The target is a BLUF domain-containing protein from Blastomonas marina: MERLIYTSEANGRLSGDEVFEIVETSARNNAKRDISGFLIFKDGRFLQLIEGETDSLEVLMQTLERDPRHHSIRTVKRTAANQREFDGWRMRRFNVSDAERHLREIADKIDQPDARATIMPLVEEFLAG

The starting binder is an antibody Fv: VH: QVQLVQSGAEVKKPGASVKVSCRASGYTADVSYDSWVRQAPGQGLEWMGWILPDYNAIDYSQKLQGRVTMTTDTSTNTVYMELRTLQSDDTAVYYCAREAFYFDSENKLIYKFVWGQGTTVTVSS VL: DVVMTQSPLSLPVTLGQPASISCRSSQSLLQSWGTTYLNWFQQGPGQSPRRLIYKVSNRDSGVPDRFSGSGSGTDFTLKISRVEAEDVGVYYCMQTSPSRFTFGGGTKVEIK

Backbone model:
Amino acid sequence: MERLIYTSEANGRLSGDEVFEIVETSARNNAKRDISGFLIFKDGRFLQLIEGETDSLEVLMQTLERDPRHHSIRTVKRTAANQREFDGWRMRRFNVSDAERHLREIADKIDQPDARATIMPLVEEFLAG
Amino acid sequence: QVQLVQSGAEVKKPGASVKVSCRASGYTADVSYDSWVRQAPGQGLEWMGWILPDYNAIDYSQKLQGRVTMTTDTSTNTVYMELRTLQSDDTAVYYCAREAFYFDSENKLIYKFVWGQGTTVTVSS
Amino acid sequence: DVVMTQSPLSLPVTLGQPASISCRSSQSLLQSWGTTYLNWFQQGPGQSPRRLIYKVSNRDSGVPDRFSGSGSGTDFTLKISRVEAEDVGVYYCMQTSPSRFTFGGGTKVEIK
């Protein structure tokens, strides 16, 4: 199984309803493919963490590339994973209005210290920029 | 085992519209992406657009933007392509194609790329 | 969108001999997640296309092992190790990422 973190840019200005639809669609599709993760939307940019079987993630990445609601997909990190860190999170949405609480929620969800040390700096960097 | 069956041939006059159907049978994919591709006589393949119902997303080729509409009817497992304002250079064979992904009982990815039989559309005055 | 250029346009071949078809893309097809979505299709006379190769080098189900795909970045090749009579037709490369689907112009393979 693998863990993939990517960023992308939204096309145009997304409304709150449009962001909600993206999250809901992702949660439905991730449940079908045994993929876990979360999505952060900030200032017209996305950060998404996804974890699951390699083939499932590659199908999802191909799907995401075709989604016209964003562009400029950039993989930030792709790592082998021996266990899920975000089991039960099909696409947890985080907004920026309470970033400290959201960082704690993400950090607390991670069981393995090495996974936390890899993931949290990337999330913090995304939120700072 | 997946089969795509398209509606029959059509003859149209310039300025008319055509709507071609494509019905899938054989299985339910975990993920499917439906495209329309056309081929004018003696020419190569030209992608027209795709529909991703699971993501509520549709995209069309730049050339056909504004003249083509793709829709689905999930109750009949059918996709439709409508091309409006037909001209003689729209004469072609129109294919539906499905990328289908599903996981077998051992969680092994099965990836199929299936084409319909084609629908000849002739636009003549 | 990505422009796909095939060569040659016409490829007369001798039965039992190898054949090679080139496909070049206007930009790299290597995705940031390490995958390349380059496909090869064959279309026999009067038939719908069928896929031969996906993700550069993976043979589709039921495709003979005399077909192989290779390449990276912008340059891709389909090879037939020993051409058989059933290999007649037009061969197309196609990318499905990073842009909307685009096909190469086709290479007509015929027995001389």

The site is largely helical, centred on target residues 54–66 and flanked by 21–33. Heavy and light chain residues carry the prefixes H: and L:, numbered sequentially along each chain; target residues have no prefix. At the start, H:Y55 lies against T25 and N29, H:E99 pairs with R66, and L:K55 pairs with E58. Every structure and binding effect described here is computed, not measured.

The first mutant, H:A29P with H:A57L, is predicted to bind better and becomes the best design so far. Position H:29 stays clear of the target, while the longer leucine in CDR-H2 reaches D67, which alanine did not. H:F103 gains contact with V59, though H:D54 loses its salt bridge to K32. The added packing may help, but the two edits cannot be separated.

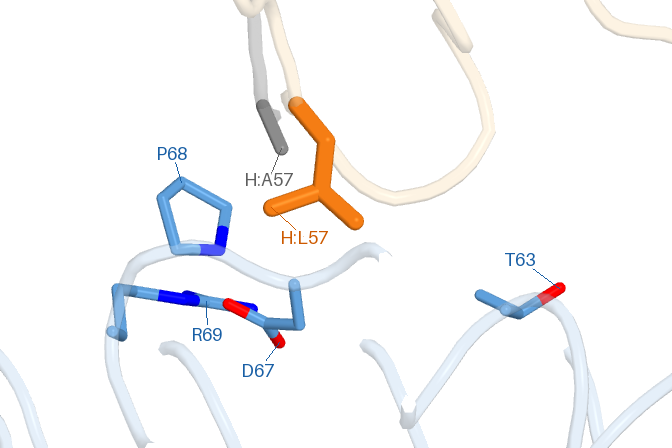
H:A57L beside T63, D67, P68 and R69, with the old side chain gray, the new one orange and the target blue. These views use one predicted model apiece and draw its polar contacts as dashes; the text follows the consensus of the predictions, so the two can differ.

L:Q31N with L:W33Y, both in CDR-L1, ranks higher and is kept. Asparagine settles against E65, which glutamine only grazed. Tyrosine gives up the tryptophan's contact with E65 but retains M61 and the backbone hydrogen bond to R78. The smaller pair may fit this surface more closely.

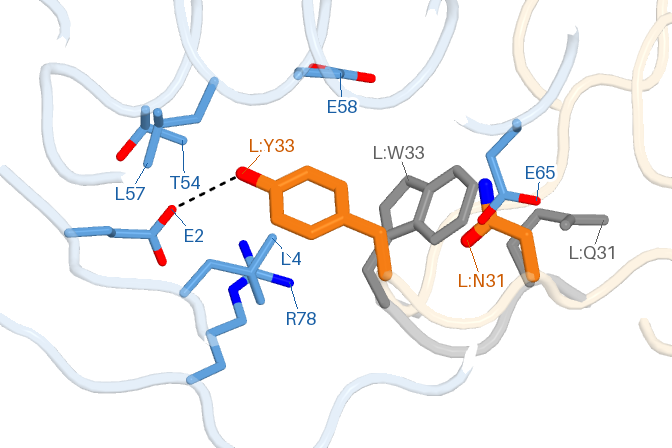
L:W33Y and L:Q31N with L4, L57, E58, E65 and R78.

H:Y33D with L:T96E is predicted to be strongly deleterious and is dropped. The tyrosine lay against T63 and R66 and hydrogen-bonded to T63, while the threonine hydrogen-bonded to R66. Acids near an arginine might seem attractive, but no reliable complex emerges, so the new contacts are unknown. Losing the ring or crowding charges near H:E99 could be responsible.

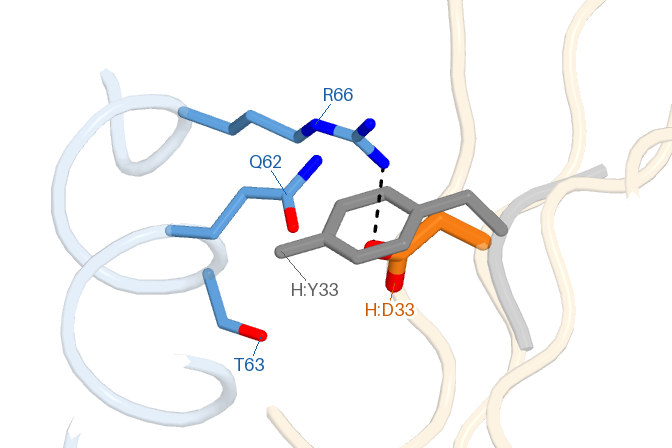
H:Y33D with Q62, T63 and R66.

H:L52F, H:F103L, H:N107I and L:S32N together rank lower and are discarded. H:F52 touches R66 instead of T63, and H:I107 makes no lasting contact. H:L103 retains only D55 from a patch that included R33, S56 and V59. L:N32 adds hydrogen bonds around E65 and I73, but these may not offset the thinner packing and the lost H:N56 bond to E21.

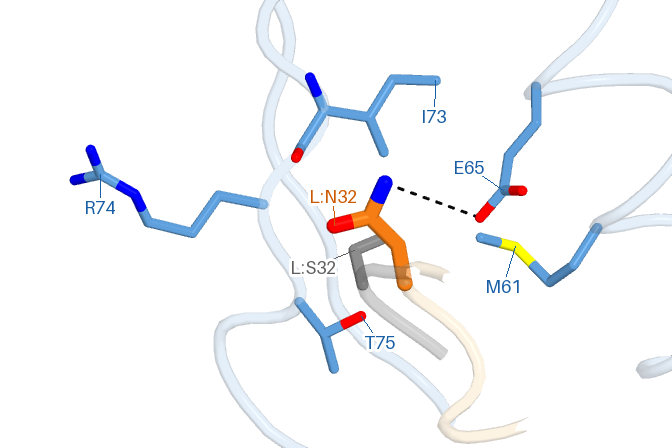
L:S32N with M61, E65, I73, R74 and T75.

H:E106S with L:S97T is predicted to be neutral and is not adopted. Neither residue at H:106 engages the target, and the threonine in CDR-L3 merely brushes Q62, E65 and R66. Such peripheral positions seem to tolerate modest changes.

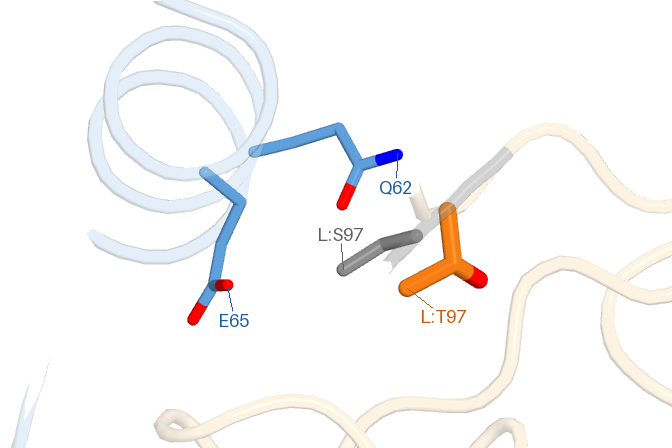
L:S97T near Q62 and E65.

H:Y55L, H:F103Y and H:N107S come out far behind in the prediction and are rejected. The tyrosine at H:55 spanned T25, N29 and T63, whereas leucine reaches only T25, and its CDR-H2 neighbours lose hydrogen bonds to N29 and E21. H:Y103 trades broad packing for a hydrogen bond to S56, and H:S107 loses its faint contacts. Reduced coverage at either aromatic position could explain the drop.

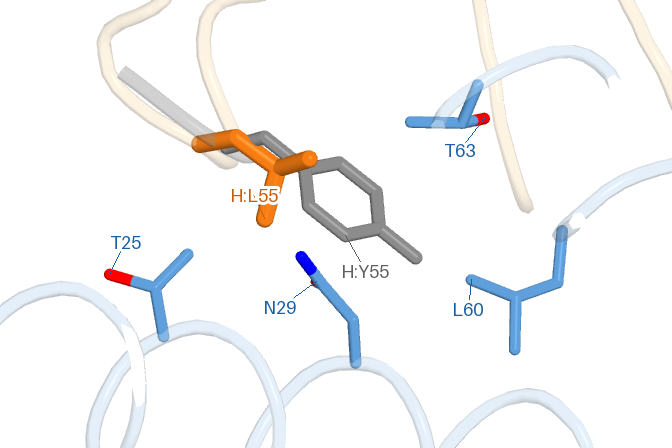
H:Y55L with T25, N29, L60 and T63.

The combination H:V31S, H:E106S, L:T35V and L:P98R is predicted to be beneficial and is carried forward. L:V35 rests against E58, which threonine scarcely reached, and L:R98 brings a positive charge near E65, though with little contact. H:S31 gives up V59, and H:S106 remains uninvolved. Elsewhere H:Y111 bonds to E58 and H:D54 regains K32, while H:Y33 loses T63. A better match to the acidic residues is plausible, with no single edit isolated.

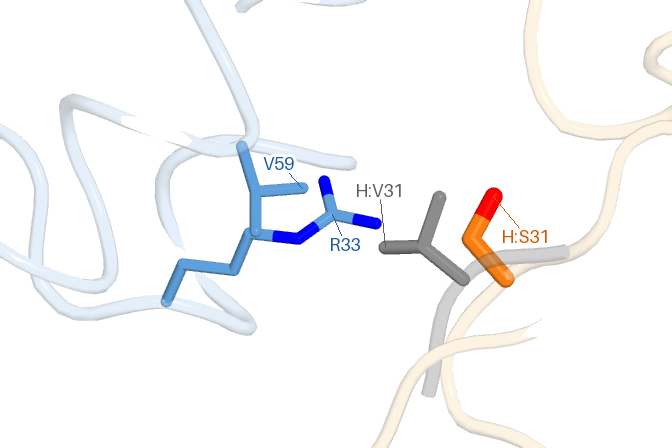
H:V31S with R33 and V59.

H:Y33W, H:Y55W and L:Y37T leave the predicted ranking about level, so the best design so far stands. H:W33 adds T63 to its R66 contact, H:W55 extends to S26 and L60, and L:T37 still meets Q62. Larger rings seem to be accommodated, but the extra contact brings no net gain in this combination.

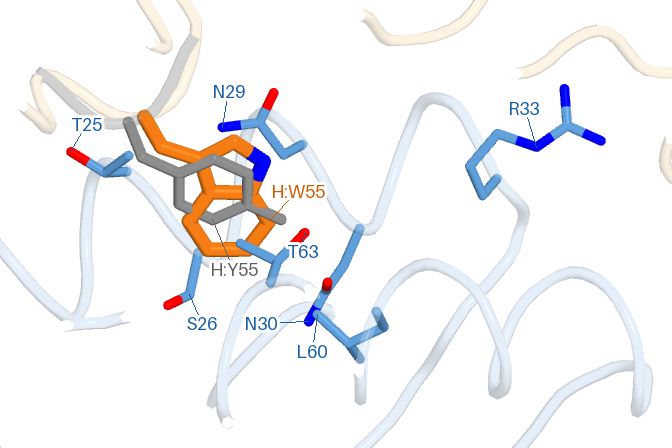
H:Y55W with T25, S26, N29, L60 and T63.

H:L52N, L:N31Q and L:Y33F are also predicted to be neutral and are set aside. H:N52 loses a marginal contact with T63, and L:Q31 still touches E65. Phenylalanine drops the tyrosine's hydrogen bonds to E2, T54 and the R78 side chain, yet stays against L4, L57, E58, M61 and R78. This suggests that the ring matters more than its hydroxyl.

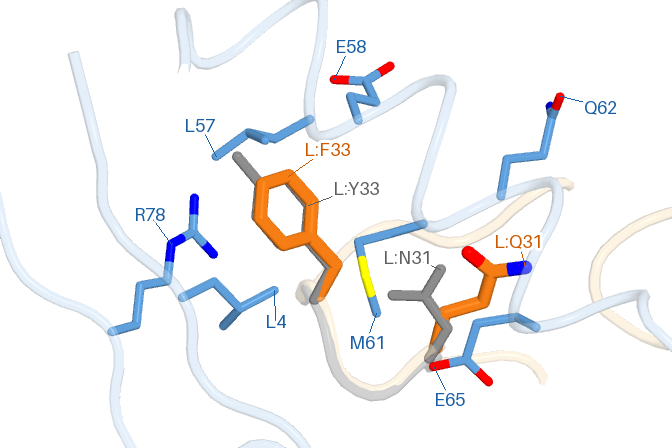
L:Y33F and L:N31Q with L4, L57, M61, E65 and R78.

H:Y33E, H:D59W and L:S99F are predicted to bind far worse and are not kept. Glutamate replaces ring packing on R66 with a salt bridge. H:W59 stays on P68, and L:F99 reaches P68 but loses the serine's hydrogen bond to the R66 backbone, while H:W50 loses P68. Both mutants with an acid at H:33 fare badly, hinting that a ring suits it, though crowding around P68 could also contribute.

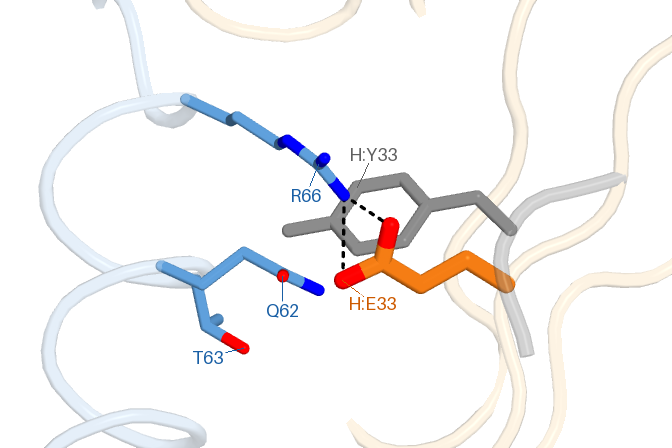
H:Y33E with Q62, T63 and R66.

H:F101Q, L:Y33F and L:S97T come out ahead in the prediction and are adopted. H:Q101 keeps V59 but releases R33. L:F33 again fills the patch around L4, L57 and M61, and L:T97 remains peripheral. Both light chain edits appeared in neutral mutants, which points tentatively to H:F101Q, but the backgrounds differ and the contacts do not explain the gain.

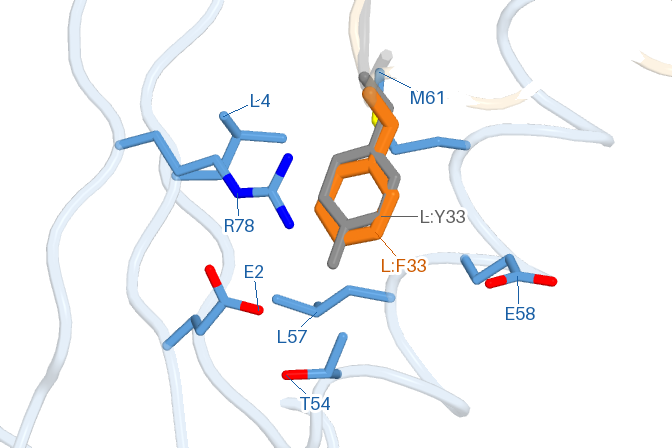
L:Y33F with E2, L4, T54, L57, E58, M61 and R78.

H:W50T, L:F33T, L:Y37F and L:S99D are predicted to be deleterious and are discarded. The antibody sits differently: L:T33 meets R69, L:F37 moves from Q62 to D17, E18 and E21, and H:T50 and L:D99 no longer hold R66. Removing rings from both the M61 patch and the R66–P68 region may leave too little to fix the original orientation.

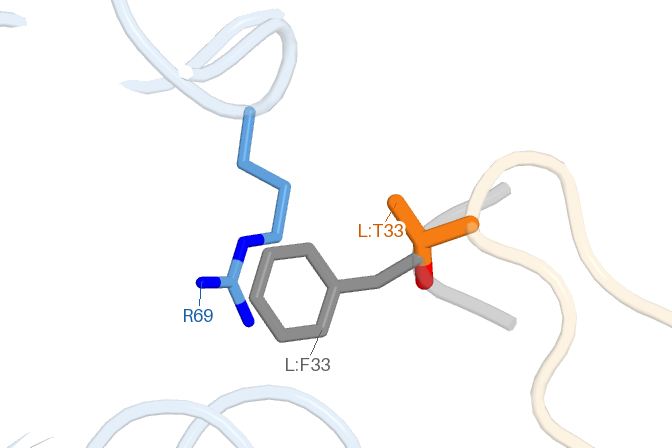
L:F33T near R69, with the old binder superimposed on the new pose.

L:F33A, L:Y37K and L:S99R rank far lower, and the best design so far is retained. The replaced residues covered the M61 patch, Q62 and R66, respectively, and the mutant has no dependable binding geometry. Alanine probably leaves the patch unfilled, and an arginine beside R66 may add repulsion.

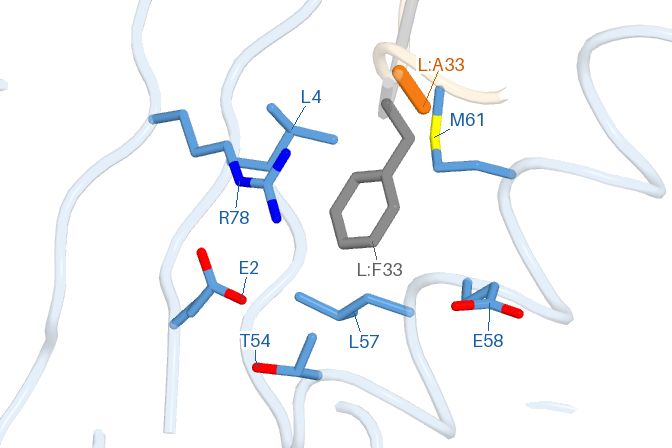
L:F33A superimposed on the earlier design's pose, with L4, L57, E58, M61 and R78.

H:D54S with H:D59V makes little predicted difference and is not taken up. Serine keeps the backbone hydrogen bond to N29 but loses R28 and the K32 salt bridge, while valine takes over the P68 contact. That salt bridge appears dispensable, at least in this pairing.

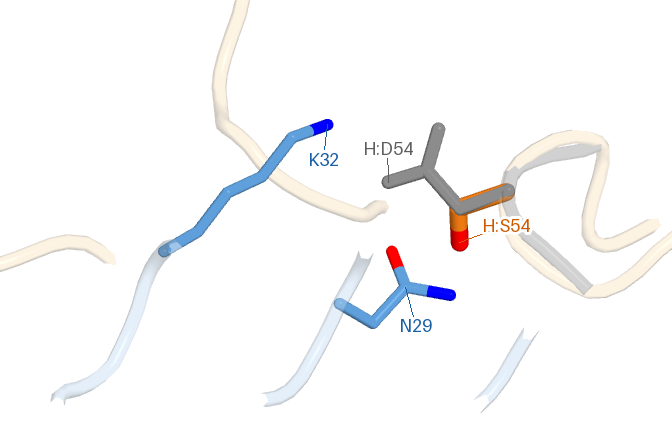
H:D54S with N29 and K32.

H:S32Y, H:L52N and H:N107G rank about the same in the prediction and are left out. H:32 stays away from the target, while H:52 and H:107 only skim T63 and D55 before and after, consistent with minor roles.

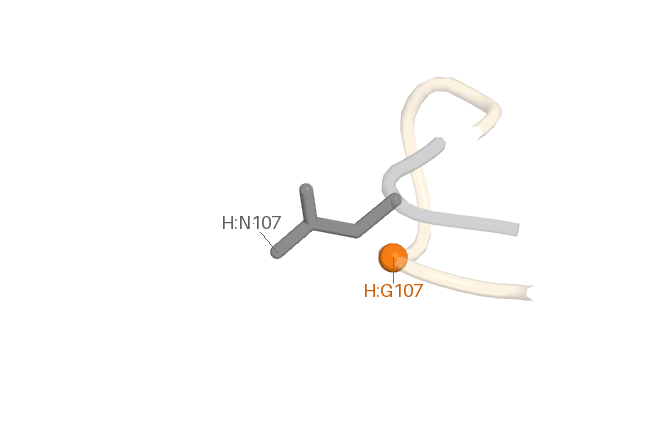
H:N107G, with no target residue close enough to draw.

The overall best is the mutant that introduced H:F101Q, L:Y33F and L:S97T. It also carries H:A29P, H:V31S, H:A57L, H:E106S, L:Q31N, L:T35V and L:P98R, and is predicted to bind far better than the start, with a confidently modelled interface.

Its sequence is: VH: QVQLVQSGAEVKKPGASVKVSCRASGYTPDSSYDSWVRQAPGQGLEWMGWILPDYNLIDYSQKLQGRVTMTTDTSTNTVYMELRTLQSDDTAVYYCAREAQYFDSSNKLIYKFVWGQGTTVTVSS VL: DVVMTQSPLSLPVTLGQPASISCRSSQSLLNSFGVTYLNWFQQGPGQSPRRLIYKVSNRDSGVPDRFSGSGSGTDFTLKISRVEAEDVGVYYCMQTTRSRFTFGGGTKVEIK

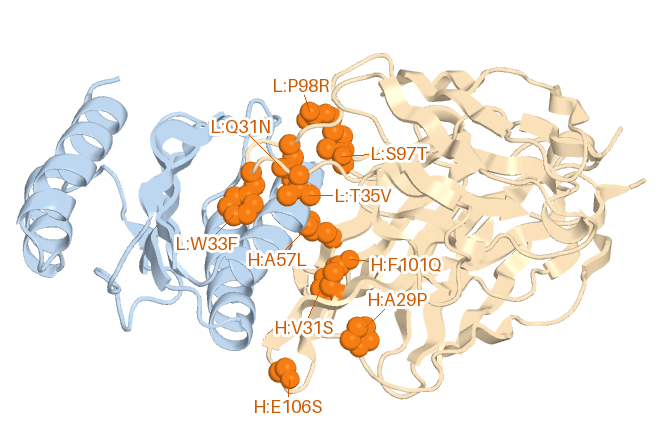
The final complex, with the target pale blue, the binder pale orange and side chains changed from the start as orange spheres.

The predictions favor aromatic rings in several places, although every inference rests on combined edits. L:33 suits phenylalanine or tyrosine against L4, L57, M61 and R78. H:55 suits tyrosine or tryptophan across T25, N29 and T63, and H:33 suits the same against R66. The best design also retains H:W50 on R66 and P68, and H:F103 on D55 and V59, and adds H:L57 against D67 and R69.

Around this packing, the favored design pairs H:E99 with R66, L:K55 with E58 and L:R98 with E65, while small polar residues at L:32 and L:96 supply hydrogen bonds. The predictions argue against acids at H:33, against shrinking the rings at L:33 or H:55 to nonaromatic side chains and, more tentatively, against replacing H:F103 or putting bulk or charge at L:99.